The target is a bacterial DUF1905 domain-containing protein, and the binder is a helical miniprotein of 86 residues.

Target sequence: MIDLNYEFEAELWPYYFQTAVEGPAPATPWVFLTMPAEASDEIRFFKKTRTGFGSVKLTITIGATTWKTSGFPSKEHNAFIIPVKKDVRKAEGITLGDRVAVQVHVALDPF

Starting binder: NDELRNARLAKLDREGKEFMFDFLPERGVSEATTRRLFRMQKRTRAARGERRMRLLQRIYAALIRVLGEDDAMVHASGFVLDLLNN

Computed backbone of the complex, before any changes:
């Protein structure tokens, strides 16, 4: 088991699914933050086999809140992007455009 | 359901199978709805240009209806983004 730990600052940004949907913007856009490219490269290097969407399961901490989610690969960002769910945003008092300190832990099976 | 699982293997990888076979049933999504989503993703992958984007819109709307906005973001982002980018 390989344990990777990262600490970084990231901005919360909105994802509007407007390129696929004509009409008014959704009332609540999806909210992501972007992992550093270097961390994303390292995670991809240690994954033995890329399957499916290439997502990675991770444990993420912002402020006092720690939860499990997935990082999703983004060609546009050349990095993993991580959804920040509404419960966490409410608990931490954070919103779109905020820069937050993030801790990420990834456990990978090297074999 | 073996028939539903087998049909999905032709177009889905491990993460897609986990989303369709494990996550959706855990959230109470019916077999009929799951089969409909599977057919929709097949059509989307076969389509190009504007038709593909319209089909993606239908899948996006269906996932939000079935899961809610926040759960779709958290758990279906990989599925949706894969359809958008591949």
């Amino acid at each position: 088991m390989i344990d990777l730990n990262y600490e970084f600052e990231a901005e919360l940004w909105p994802y509007y699914f407007q390129t696929a949907v004509e009409g008014p913007a959704p009332a609540t856009p999806w909210v992501f933050l972007t992992m550093p490219a270097e961390a994303s490269d390292e995670i991809r290097f240690f994954k033995k086999t890329r399957t499916g969407f290439g997502s990675v399961k991770l444990t993420i901490t912002i402020g006092a809140t720690t939860w499990k989610t997935s990082g999703f690969p983004s060609k546009e960002h050349n990095a993993f992007i991580i959804p920040v769910k509404k419960d966490v945003r409410k608990a931490e008092g954070i919103t779109l455009g905020d820069r937050v300190a993030v801790q990420v832990h990834v456990a990978l099976d090297p074999f | 359901n073996d028939e539903l699982r087998n049909a999905r293997l032709a177009k889905l990888d491990r993460e897609g199978k986990e989303f369709m076979f494990d996550f959706l049933p855990e959230r109470g999504v019916s077999e009929a709805t799951t089969r409909r989503l599977f057919r929709m993703q097949k059509r989307t992958r076969a389509a190009r240009g504007e038709r593909r984007m319209r089909l993606l819109q239908r899948i996006y709307a269906a996932l939000i209806r079935v899961l809610g906005e926040d759960d779709a973001m958290v758990h279906a982002s990989g599925f949706v983004l894969d359809l958008l980018n591949n």

The target's site includes the aromatic residues Tyr15, Trp30, Phe32 and Phe72 on strands, with Phe17, Phe53 and Lys85 in loops. All structures and binding changes here are computational predictions, not experimental observations. Each variant is compared with its parent, the best design so far, and mutations are always in the binder.

What does asparagine in place of Asp13, in the first helix, do? It is predicted to be highly advantageous. The aspartate lay against the target's Gly52, whereas the asparagine has no steady contact. The binder shifts, bringing its Asp22 against target Lys57 and its Gln57 into a hydrogen bond with the backbone of target Gln18, so the benefit may be indirect. This variant becomes the parent.

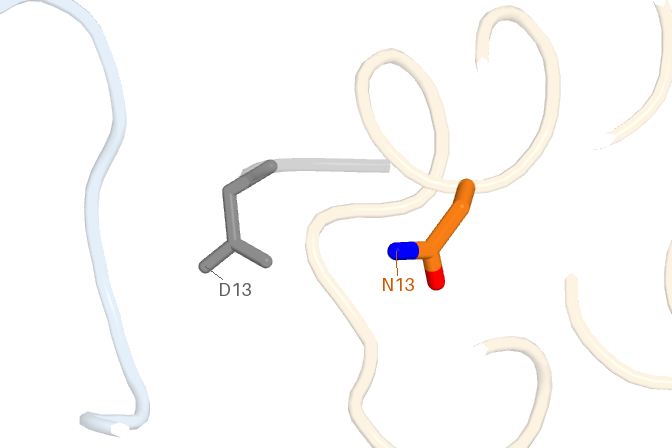
Asparagine (orange) replaces Asp13 (gray), with the old binder laid onto the new pose; target residues, blue in close-ups, are too distant to draw. Only one of the repeated predictions is pictured each time, with dashes for its possible hydrogen bonds; a bond that most other predictions lack is treated as absent in the text.

What about asparagine in place of Phe19, isoleucine in place of Arg54 and tryptophan in place of Gln57? Together they are predicted to be tolerated, with little net change. Position 19 loses target Phe72, while position 54 keeps target Val21. The tryptophan trades glutamine's hydrogen bonds to the target backbone at Gln18 and Ala20 for one at Pro24, and reaches Phe17. Gains and losses may cancel, and the parent stays.

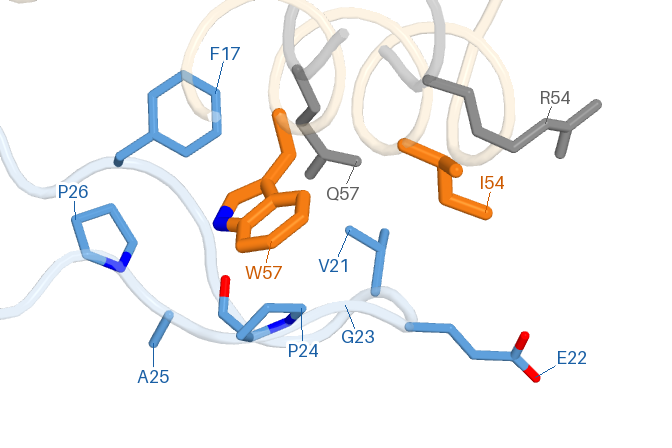
Tryptophan replaces Gln57 and isoleucine replaces Arg54, near target Phe17, Val21 and Pro24.

How does arginine in place of Gln57 fare? The prediction is that it is damaging. Arginine still touches target Val21 but makes no hydrogen bond to that loop's backbone, as glutamine and tryptophan did, which may explain the cost.

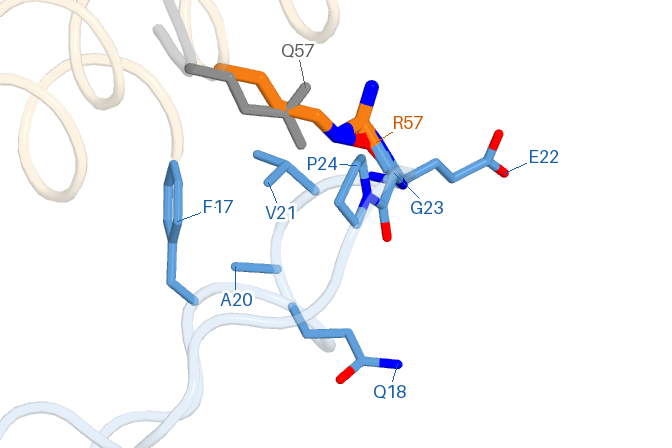
Arginine replaces Gln57, near target Gln18, Ala20 and Val21.

What follows from histidine in place of Tyr60, in the third helix? This mutation is predicted to be severely damaging. Tyrosine rested against the target's Phe17, Thr19 and Trp30, and the variant cannot be placed reliably. A smaller, more polar ring may suit this aromatic patch poorly.

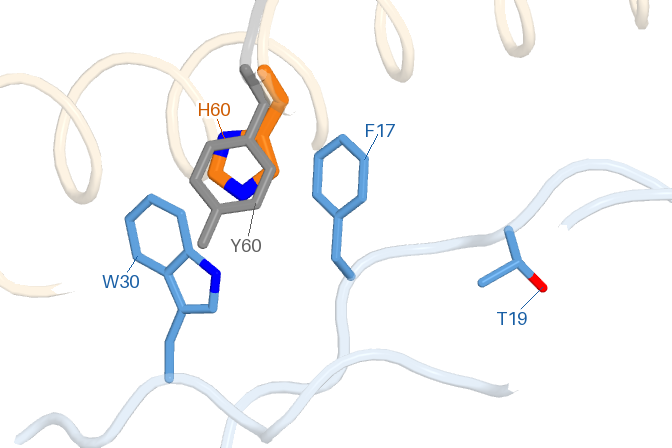
Histidine replaces Tyr60, near target Phe17, Thr19 and Trp30.

And glutamate in place of Met73, in the fourth helix? It is predicted to be very damaging. Methionine touched target Trp30, Pro83 and Lys85; glutamate keeps only Trp30 as the binder moves. Despite the nearby lysine, this spot seems to prefer a nonpolar chain to a charge.

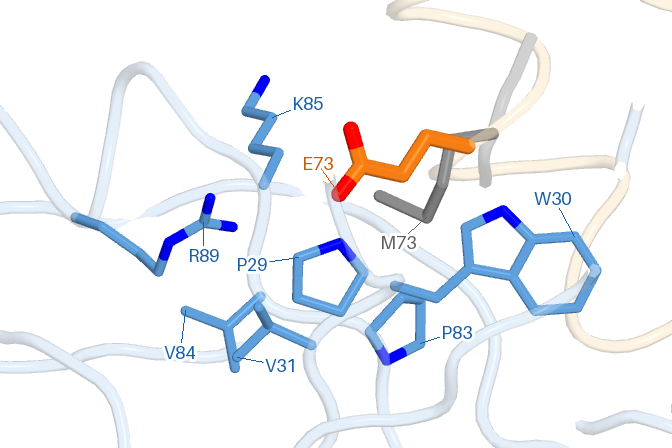
Glutamate replaces Met73, near target Trp30, Pro83 and Lys85.

What comes of methionine in place of Leu37, tryptophan in place of Tyr60 and alanine in place of Ser77? The combination is predicted to be severely damaging, and no dependable pose emerges. Leu37 had no steady target contact, whereas Tyr60 and Ser77 both met target Trp30. Those two are the likelier causes, but their effects cannot be separated.

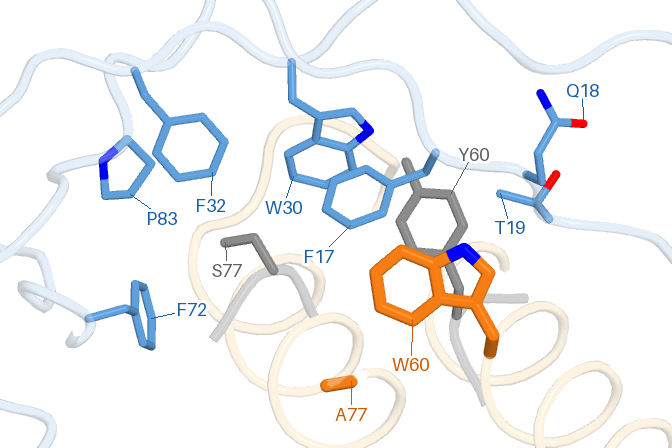
Tryptophan replaces Tyr60 and alanine replaces Ser77, near target Phe17, Trp30 and Phe32.

What does alanine in place of Gly78 bring? It is predicted to be damaging. The added methyl turns a glancing contact with target Phe72 into a firm one, but the binder loses contacts with target Tyr15, Phe53 and Lys57. A local gain may be disturbing the wider fit.

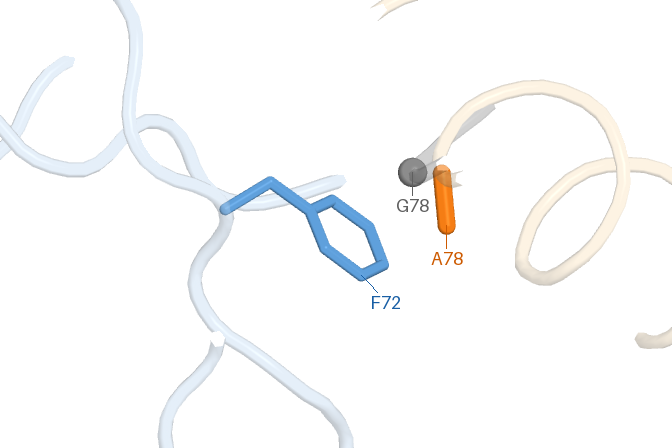
Alanine replaces Gly78, beside target Phe72.

How about aspartate in place of Glu3, phenylalanine in place of Ile59 and glutamate in place of Asp71? This set is predicted to be advantageous. Positions 3 and 59 have no steady target contact before or after, and position 71 keeps its salt bridge to target Lys85. As the pose shifts, binder Glu69 pairs with target Lys86 and binder Val74 meets target Phe72. No single mutation can be credited, and all three enter the new parent.

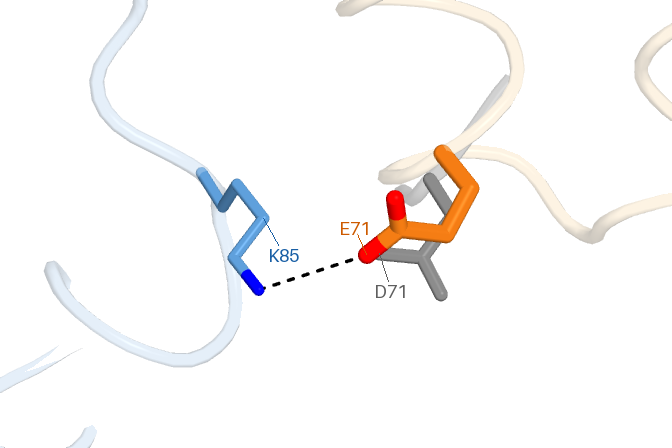
Glutamate replaces Asp71, beside target Lys85.

What happens with serine in place of Glu71? The mutation is predicted to be strongly damaging. Short, uncharged serine loses the salt bridge to target Lys85, suggesting that this charge pair helps hold the fourth helix against the target.

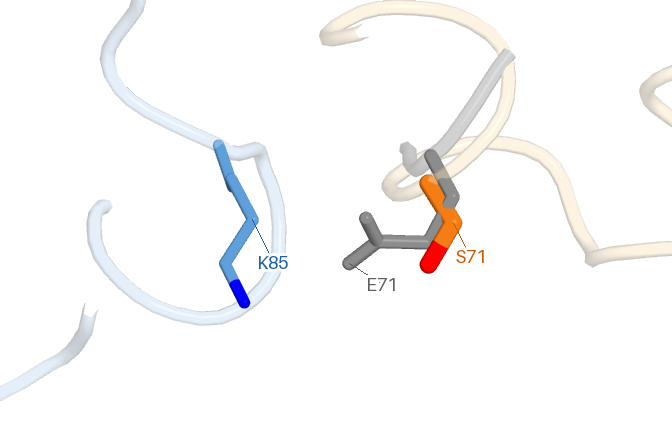
Serine replaces Glu71, near target Lys85.

What of valine in place of Ala10, histidine in place of Asp70 and methionine in place of Gly78? Together they are predicted to be very damaging, leaving the binder's position uncertain. Ala10 only grazed target Arg50, and Gly78 only grazed target Phe53 and Phe72. Asp70, although near the like charge of target Asp87, hydrogen-bonded to the backbone there and at Lys86. Losing those bonds or crowding position 78 could be responsible.

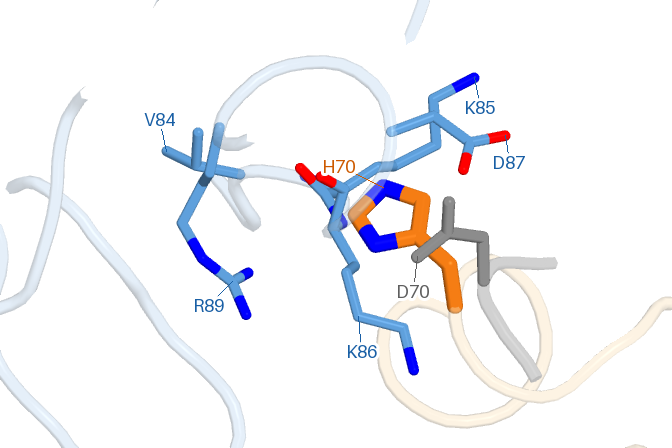
Histidine replaces Asp70 near target Lys85, Lys86 and Asp87, with the variant laid onto the earlier design's pose.

Now, what about methionine in place of Glu71, alanine in place of Ser77 and threonine in place of Asn85? The predicted effect is strongly damaging. Methionine gives up the salt bridge to target Lys85, and threonine loses asparagine's hydrogen bonds to the target backbone at Pro73 and Lys75. Alanine keeps target Trp30 and Phe32 and adds Phe72, so the lost polar contacts are the more plausible cause.

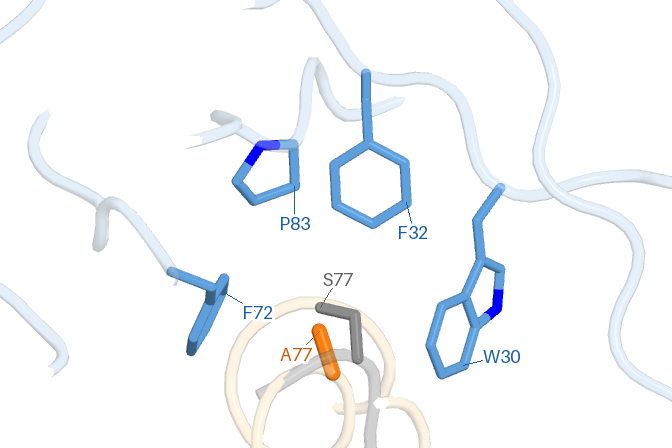
Alanine replaces Ser77, near target Trp30, Phe32 and Phe72.

What does glycine in place of Ser77 do? It is predicted to be highly damaging. Serine nestled against target Trp30 and Phe32, while glycine only brushes Trp30 and Phe72, and the binder shifts. Removing the side chain probably leaves a gap and may loosen the helix.

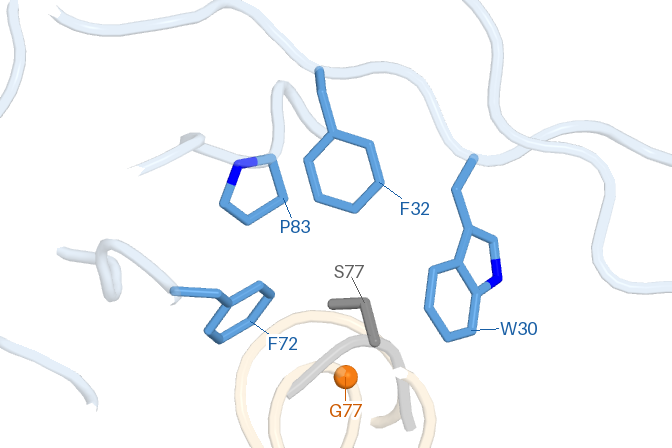
Glycine replaces Ser77, near target Trp30, Phe32 and Phe72.

How do lysine in place of Glu15, lysine in place of Phe19 and isoleucine in place of Val74 fare? They are predicted to be damaging as a group. Position 15 loses a faint contact with target Phe53, and position 19 exchanges target Gly52 and Phe72 for Thr51. Isoleucine keeps target Pro83 but not Phe72 or Lys85, and binder Glu71 loses its salt bridge. Any of these losses could contribute.

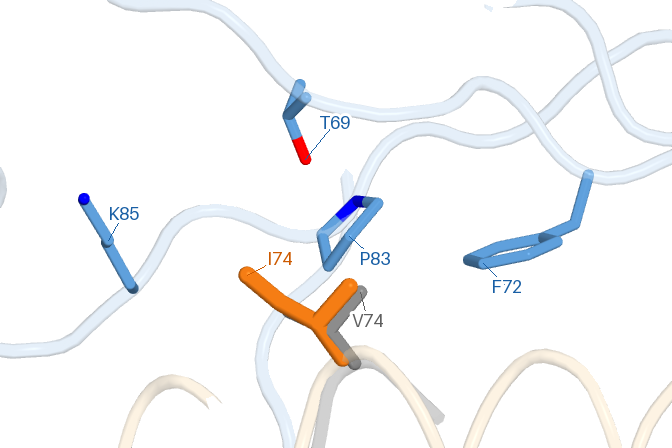
Isoleucine replaces Val74, near target Phe72, Pro83 and Lys85.

What results from glutamate in place of Gln41, valine in place of Tyr60 and aspartate in place of Phe79? This variant is predicted to be severely damaging. Valine still touches target Phe17 and Trp30 but lacks the hydrogen bond that tyrosine makes to Trp30 in this parent. Both new acids lose contact with target Phe53, a nonpolar ring that offers them little, though the blame cannot be divided.

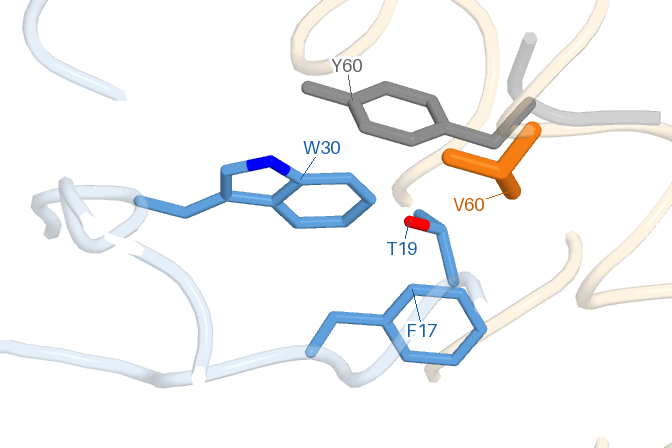
Valine replaces Tyr60, near target Phe17, Thr19 and Trp30.

And proline in place of Ser77? It is predicted to be very damaging. Serine sat against target Trp30 and Phe32, and with proline no trustworthy pose is found. Proline lacks the backbone hydrogen that a helix needs, so it probably distorts this stretch.

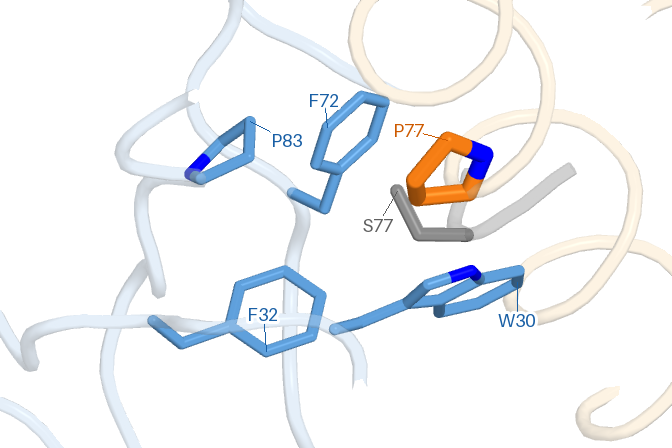
Proline replaces Ser77, near target Trp30 and Phe32.

What does tyrosine in place of His75 do? The prediction is that it is highly advantageous. Both rings lie against target Phe53, but the larger tyrosine may cover it better. Binder Phe19 also gains target Ser55, while a few contacts elsewhere lapse, including the salt bridge to target Lys86. This variant becomes the parent.

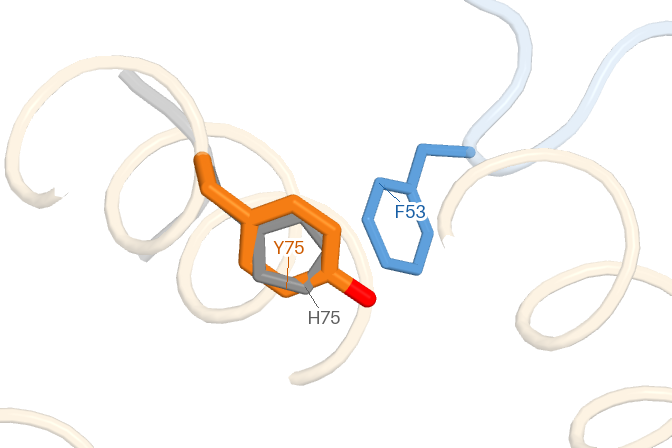
Tyrosine replaces His75, beside target Phe53.

That variant is the best overall, predicted to bind far better than the start and with a confidently modelled interface. It carries Asp3, Asn13, Phe59, Glu71 and Tyr75.

Final binder: NDDLRNARLAKLNREGKEFMFDFLPERGVSEATTRRLFRMQKRTRAARGERRMRLLQRFYAALIRVLGEDEAMVYASGFVLDLLNN

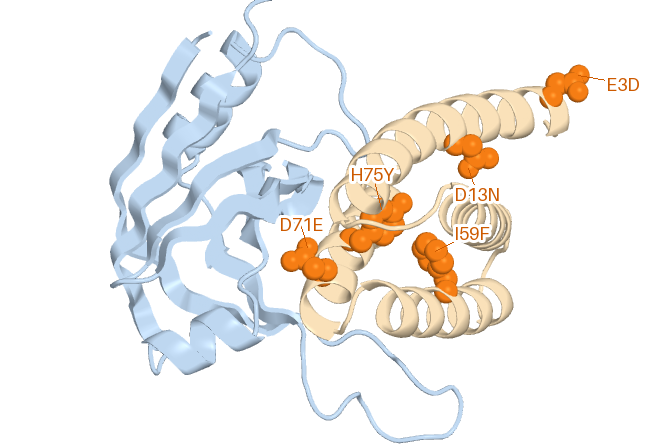
The final complex, with the target pale blue, the binder pale orange and side chains that differ from the start as orange spheres.

The predictions favor a binder that covers the target's aromatic surface, mainly with its fourth helix. Against target Trp30 they favor tyrosine at binder position 60, nonpolar methionine at 73 and small serine at 77. Target Phe53 is best met by aromatic rings, with tyrosine at 75 and, less directly tested, phenylalanines at 19 and 79. Among polar contacts, they favor an acid at 71 for target Lys85 and, on evidence from combined mutations, Asp70 and Asn85 for bonding to the target backbone. Asparagine is preferred to aspartate at 13, although it makes no steady contact. They argue against replacing Tyr60, enlarging Gly78 or neutralizing position 71, and against arginine at 57, glutamate at 73, and glycine or proline at 77.